# Binder edits against an Agaribacter Hsp90 activator homologue domain

The target is the activator of Hsp90 ATPase homologue 1/2-like C-terminal domain-containing protein from Agaribacter.

Target sequence: MYKFTLRGNLNAPISEVYKAFSDPERIAKWWAPGKLSVCRYVGEVAEGEQFRLVMQSDDGFQQSVEGMYNTVETNKRVSFTWRWEDTHEMTKVSVSFEPQKNQNTKFELSQNGFKYHNDMLQQQYAWLDCLEKLSSFLPNPSMTLSA

Starting binder: MEEEEEKYPKEDEKDGFKLRVEYSDVDEITEEELELIEYMRYMAQTRVIQDLELEVENEDGNKLIISIEREDDE

Here is the predicted structure of the unmutated complex.
Amino acid sequence: MYKFTLRGNLNAPISEVYKAFSDPERIAKWWAPGKLSVCRYVGEVAEGEQFRLVMQSDDGFQQSVEGMYNTVETNKRVSFTWRWEDTHEMTKVSVSFEPQKNQNTKFELSQNGFKYHNDMLQQQYAWLDCLEKLSSFLPNPSMTLSA
Amino acid sequence: MEEEEEKYPKEDEKDGFKLRVEYSDVDEITEEELELIEYMRYMAQTRVIQDLELEVENEDGNKLIISIEREDDE
């Protein structure tokens, strides 16, 4: 079994980063890698709730992920299972958040349960693609203070 | 019997960023992993994500750690 942990700092307040993982309307803005886009998110972000993330390619084909939230702690962490509908492989994702100086947020994302190295490698690319979209979606710290 | 005495993490210090690659005693960075490192470097250089680190544990217990850190302003 393979696992990875991805860490980094986002230039946004912790409440905005957490909302990006916990609000379905925000999830739909960034949670698809590369040329895929989220066309539908079904489910509440709450412990024990199932979700389905439907992504669409430029060709119009849809790919879906389904999972279940295990832990949902406001501004602290979210964890869930992750299974592509075309496969039987289920992995577990855990994301944690810490406030940093200058209204930055440190995150730690780990994912485990990969049977094949290639599947893990492709998932690493997918998260990096998503994080690029997330960073672009998140407001600047000065913009979050404009209210 | 040789153990990880000094198996090199590759280091690169350019444009205020420090790239560090550490792996246990096997020099097996695949072409796909090299592409991933370059994507992480791009993300750091364009300030998408700051202080980006990826840790991978393979099934044999071998580790690959890729870290991109800003050198300035602690």
């Amino acid at each position: 079994m393979y696992k990875f942990t991805l860490r980094g700092n986002l230039n946004a307040p912790i409440s905005e980063v957490y909302k990006a993982f916990s609000d379905p309307e925000r999830i739909a803005k960034w949670w698809a890698p590369g040329k895929l886009s989220v066309c539908r998110y079904v489910g509440e972000v709450a412990e024990g709730e199932q979700f389905r993330l439907v992504m669409q390619s430029d060709d119009g084909f849809q790919q879906s992920v389904e999972g279940m939230y295990n832990t949902v702690e406001t501004n602290k962490r979210v964890s869930f299972t992750w299974r592509w509908e075309d496969t039987h492989e289920m992995t577990k994702v855990s994301v944690s958040f810490e406030p940093q100086k200058n209204q930055n947020t440190k995150f730690e994302l780990s994912q485990n349960g990969f049977k094949y190295h290639n599947d893990m490698l492709q998932q690493q690319y997918a998260w990096l693609d998503c994080l690029e979209k997330l960073s672009s979606f998140l407001p600047n710290p000065s913009m979050t203070l404009s209210a | 019997m040789e153990e990880e005495e000094e198996k090199y993490p590759k280091e690169d210090e350019k444009d205020g960023f420090k790239l560090r690659v550490e792996y246990s005693d096997v020099d097996e960075i695949t072409e796909e992993e090299l592409e991933l490192i370059e994507y992480m470097r791009y993300m750091a250089q364009t300030r998408v994500i700051q202080d980006l680190e990826l840790e991978v544990e393979n099934e044999d217990g071998n580790k690959l750690i890729i870290s991109i850190e800003r050198e300035d302003d602690e």

All structures and binding effects here are computed, and none has been tested experimentally.

## Trial 1

Problem: Is the Val48Leu + Glu53Asp + Leu54Gln variant a stronger binder than the starting design, our first template?

Solution: No, it is predicted to be far weaker, and no reliable complex emerges. In the template, loop residue Val48 touches target Glu132 and Ser135. Along the binder's third strand, Glu53 forms a salt bridge with target Arg7, and Leu54 rests against target Phe4, Leu6 and Gln124. A shorter acid or a polar group in that greasy patch could be responsible.

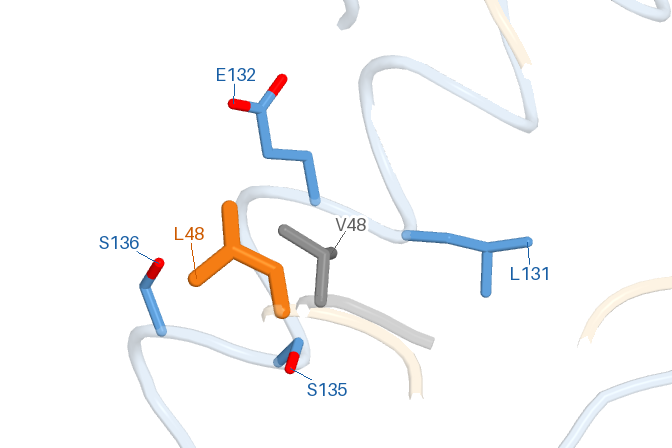
Val48Leu near target Glu132 and Ser135, with the old side chain gray, the new one orange and target residues blue. Here and below, any dashes link polar atoms that lie close in one sampled model; a bond that most other predictions lack is treated as absent in the text.

## Trial 2

Problem: Is the Tyr39Gln variant worth pursuing for binding?

Solution: No, it is predicted to bind worse. Tyr39, on the binder's second helix, lies against target Tyr125, Leu128 and Asp129 and hydrogen-bonds to Asp129 and Glu132. Glutamine keeps only the Leu128 contact and the Asp129 bond, so losing the ring's broad surface probably hurts.

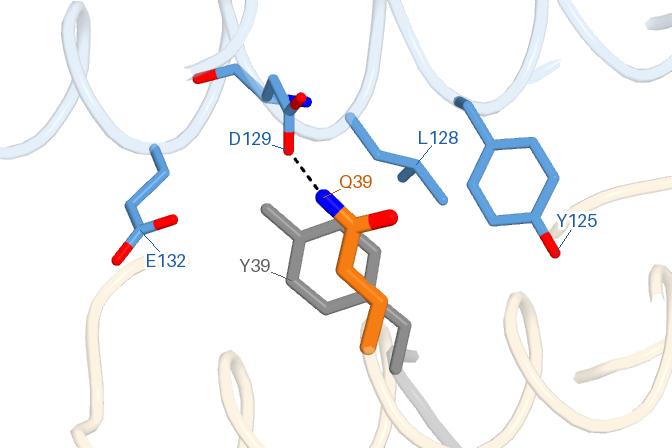
Tyr39Gln with target Tyr125, Leu128, Asp129 and Glu132.

## Trial 3

Problem: Assess whether Val56Ser damages binding to the target.

Solution: It doesn't; predicted binding improves greatly, and this variant becomes the template. Val56, on the third strand, leans on target Met120, whereas serine hydrogen-bonds to target Gln124. Binder Asp51 also gains a backbone bond with target Asn9. A small hydroxyl plausibly suits the neighboring amide and helps the strand settle.

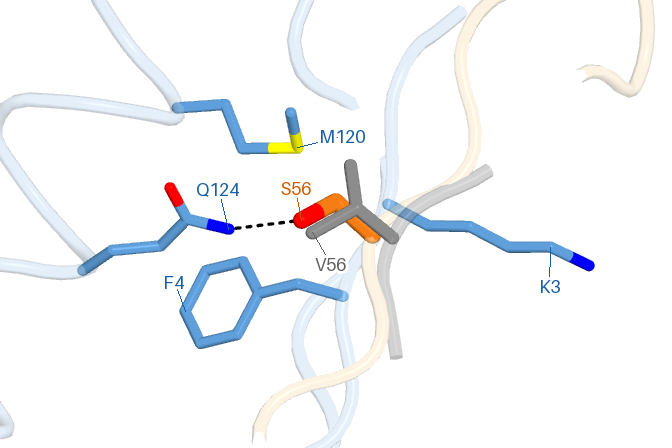
Val56Ser with target Phe4, Met120 and Gln124.

## Trial 4

Problem: Might the Glu53Gly + Asn58Leu + Glu59Arg variant be expected to bind more poorly?

Solution: Yes, far poorer binding is expected, with no dependable placement. Template residues Asn58 and Glu59 both touch target Tyr2. Glycine at 53 removes the charge partner of target Arg7 and may loosen the strand, though the three effects cannot be separated.

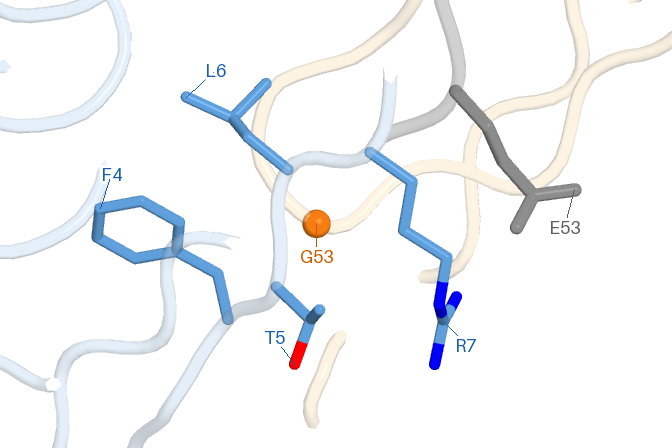
Glu53Gly, laid onto the template's pose, with target Thr5, Leu6 and Arg7.

## Trial 5

Problem: Is binding to the target enhanced by Val48Lys?

Solution: No, the prediction is essentially unaltered. Lysine keeps valine's contact with target Glu132 but loses the backbone bond to Ser135. Despite the opposite charges, no salt bridge appears. The template stays.

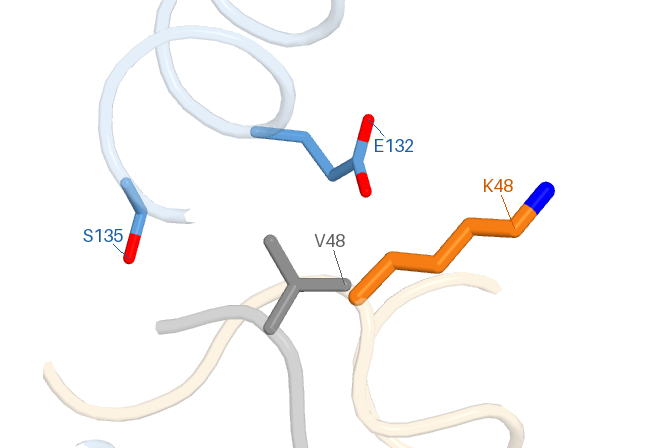
Val48Lys with target Glu132 and Ser135.

## Trial 6

Problem: Is the Glu32Asp + Met43Leu + Val48Lys variant a stronger binder?

Solution: No, it is predicted to bind about as well. On the binder's helix, Asp32 keeps target Leu121 and adds a backbone bond to Tyr125, while Leu43 extends methionine's contact with target Leu128 to Glu132. Lys48 leaves target Glu132, touching Ser135 and bonding to Ser136. Binder Asp51 loses its backbone bond to target Asn9, perhaps offsetting the gains.

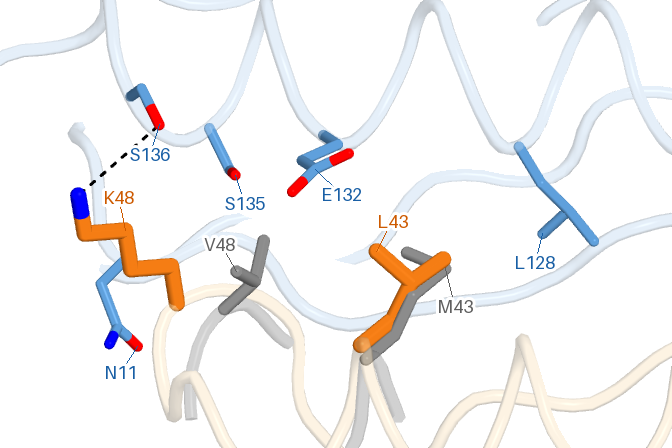
Val48Lys + Met43Leu with target Leu128, Glu132 and Ser136, the old binder laid onto the new pose.

## Trial 7

Problem: Is the Pro9Lys + Tyr39Gln + Met43Leu variant worth pursuing for binding?

Solution: Yes, it is predicted to bind better, and all three edits enter the template. Binder position 9 makes no lasting target contact either way. Gln39 retains target Leu128 and Asp129, trading packing on Tyr125 for a bond to its backbone. Leu43 reaches beyond target Leu128 to Leu131 and Glu132.

Tyr39Gln alone was unfavorable in an earlier template, and Met43Leu brought no net gain in Trial 6. Context seems to matter, and no single edit earns the credit.

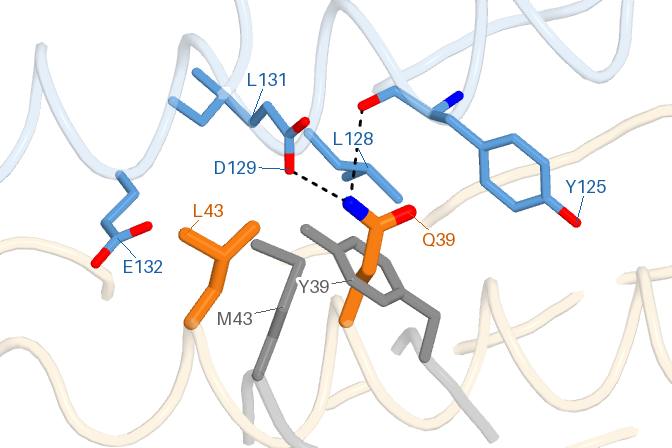
Tyr39Gln + Met43Leu with target Tyr125, Leu128, Asp129 and Leu131.

## Trial 8

Problem: Assess whether Glu2Val damages binding to the target.

Solution: It doesn't; predicted binding is stable. Neither side chain, at the start of the binder's first helix, keeps contact with the target, which probably explains the indifference.

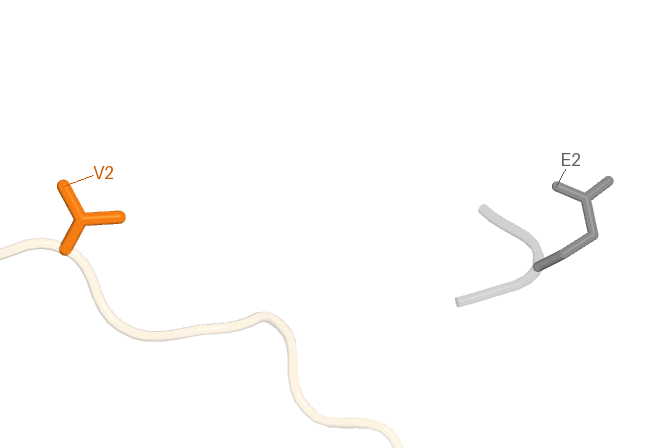
Glu2Val, the old binder laid onto the new pose, with no target residue near enough to draw.

## Trial 9

Problem: Might the Leu43Phe + Leu52Phe + Glu55Arg variant be expected to bind more poorly?

Solution: Yes, much poorer binding is expected. Both binder leucines touch target Leu131, and neither phenylalanine does, although the strand's Phe52 keeps target Leu6 and reaches Leu128. Arg55 preserves the backbone bond to target Thr5 but replaces a salt bridge to Arg7 with a nearby like charge. Repulsion and awkward ring packing may both contribute.

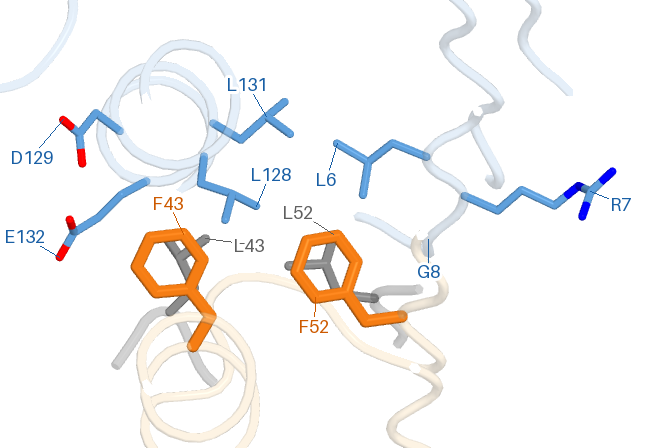
Leu52Phe + Leu43Phe with target Leu6, Leu128 and Leu131.

## Trial 10

Problem: Is binding enhanced by Val48Lys + Gln50Leu + Glu74Asn?

Solution: No, modelled binding is essentially unchanged. Lys48 gives up valine's contact with target Leu10 but adds hydrogen bonds to Asn11, Leu138, Pro139 and Asn140. Leu50 keeps glutamine's backbone bond to target Asn9 and additionally touches Leu10 and Asn104. The binder's last residue loses its faint contact with target Lys101 and Asn102. The extra contacts bring no evident benefit.

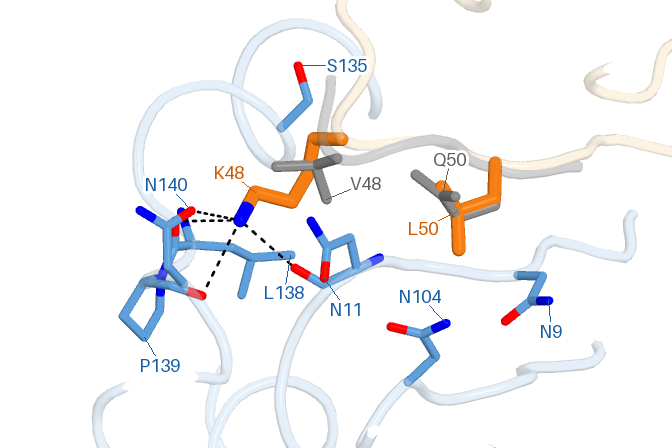
Val48Lys + Gln50Leu with target Asn9, Asn11, Asn104 and Asn140.

## Trial 11

Problem: Is the Leu36Phe + Leu54Met + Glu57Phe variant a stronger binder?

Solution: No, it is predicted to be far weaker, without a trustworthy pose. In the template, helix residue Leu36 fits against target Leu121, Gln124 and Tyr125, and Leu54 against Leu6 and Gln124, while Glu57 only grazes the target. The leucine replacements remain hydrophobic, so their shape may be the difficulty.

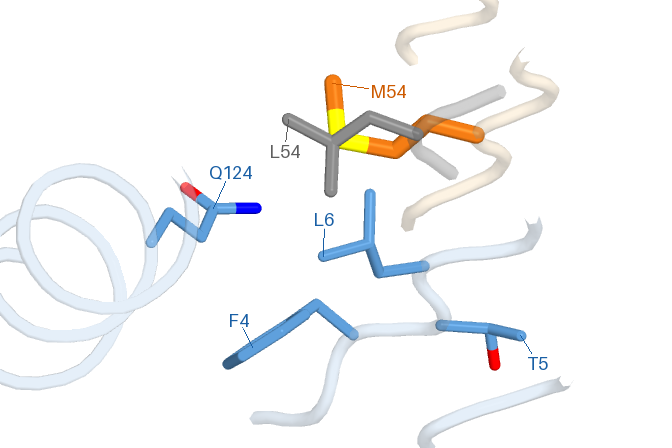
Leu54Met, laid onto the template's pose, with target Phe4, Leu6 and Gln124.

## Trial 12

Problem: Is the Glu32Asp variant worth pursuing for binding?

Solution: Not for binding; the prediction is about the same. The shorter acid keeps its contact with target Leu121 and its backbone bond to Tyr125, and adds another bond to Tyr125. Either length appears acceptable.

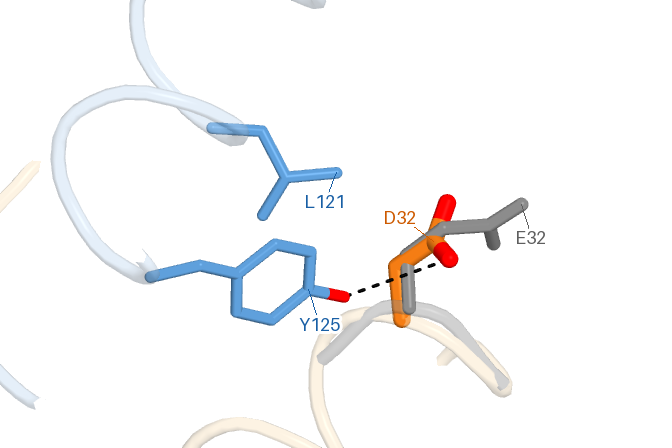
Glu32Asp with target Leu121 and Tyr125.

## Trial 13

Problem: Assess whether Thr46Gln damages binding to the target.

Solution: It doesn't; computed binding holds steady. Both polar side chains touch target Ser135 from the binder's loop, which seems to have room for the longer one.

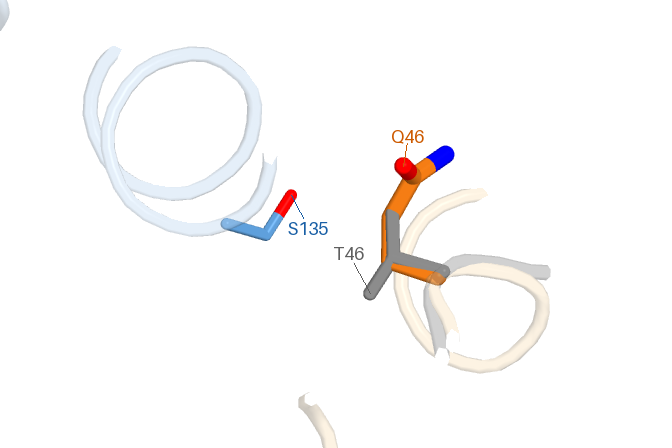
Thr46Gln with target Ser135.

## Trial 14

Problem: Might the Gln50Asn + Asp51Asn + Leu52Asp variant be expected to bind more poorly?

Solution: Yes, far poorer binding is expected, and the binder shifts. Its positions 50 and 51 lose their backbone bonds to target Asn9. Where Leu52 packs against target Leu6 and Leu131, aspartate merely brushes Arg7 and Gly8. Burying a charge between leucines is costly, making this the likeliest, though unproven, cause.

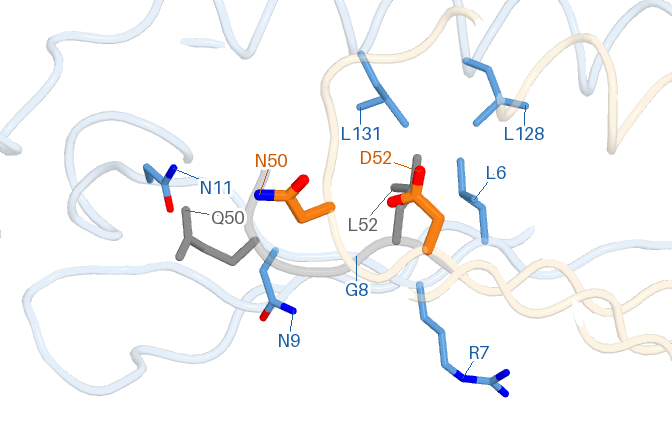
Leu52Asp + Gln50Asn with target Leu6, Asn9 and Leu131.

## Trial 15

Problem: Is binding to the target enhanced by Leu43Val?

Solution: No, it is predicted to stay much the same. Valine still reaches target Leu128, Leu131 and Glu132, and binder Thr46 gains a hydrogen bond to target Ser135. A smaller branched side chain apparently suffices.

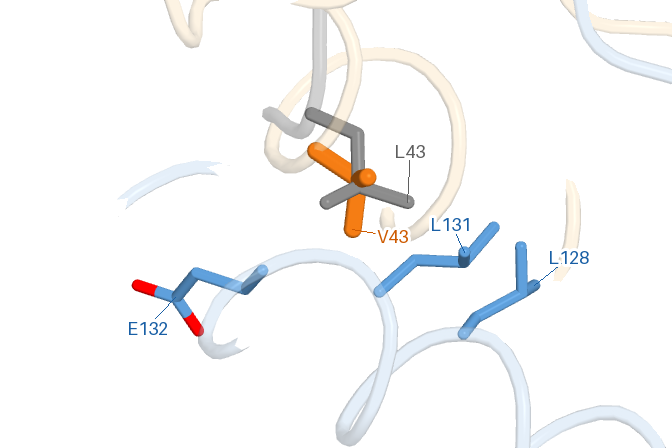
Leu43Val with target Leu128, Leu131 and Glu132.

## Trial 16

Problem: Is the Leu36Tyr + Glu55Arg + Glu59Ile variant a stronger binder?

Solution: No, it is predicted to be much weaker, and no credible complex forms. Tyrosine may crowd leucine's seat among target Leu121, Gln124 and Tyr125. Arginine again removes an acidic partner of target Arg7, and isoleucine replaces a loop residue touching target Tyr2 and His117. Any of these could matter.

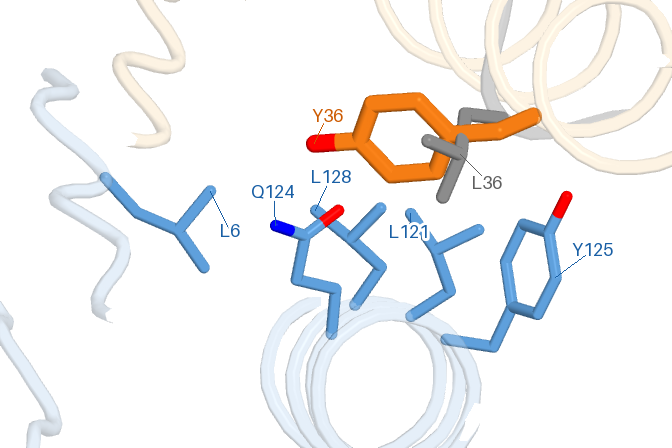
Leu36Tyr with target Leu121, Gln124 and Tyr125.

## What the predictions favor

The best design is the Trial 7 template, carrying Pro9Lys + Tyr39Gln + Met43Leu + Val56Ser and predicted to bind far better than the start.

Final binder: MEEEEEKYKKEDEKDGFKLRVEYSDVDEITEEELELIEQMRYLAQTRVIQDLELESENEDGNKLIISIEREDDE

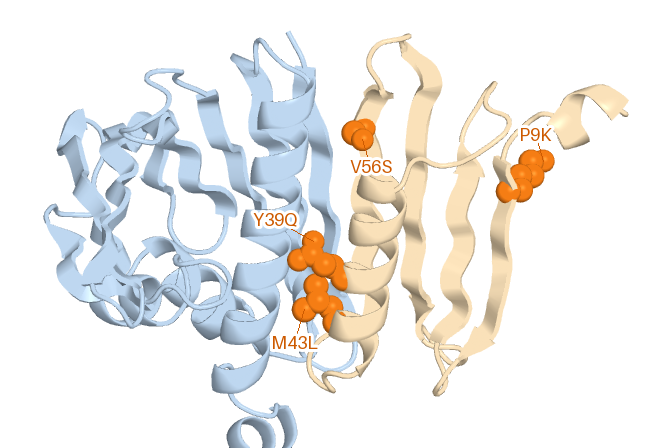
The final complex, target pale blue and binder pale orange, with side chains that differ from the start as orange spheres.

The predictions favor a binder strand, residues 50 to 55, paired with target Thr5, Arg7 and Asn9, beside a helix covering target Leu121 to Glu132. On the strand, they favor leucines at 52 and 54 against target Leu6, glutamates at 53 and 55 facing Arg7, and serine at 56 bonding to Gln124, the clearest single gain.

On the helix, they favor leucine at 36, leucine or valine at 43, and a hydrogen-bonding partner for target Asp129 at 39, where glutamine succeeds only alongside other edits. Binder positions 2, 32, 46 and 48 tolerate some variation.

The changes to avoid, all inferred from combined edits, are aromatic rings at binder positions 36, 43 and 52, polar or charged groups at 52 and 54, and loss or reversal of the negative charge facing target Arg7.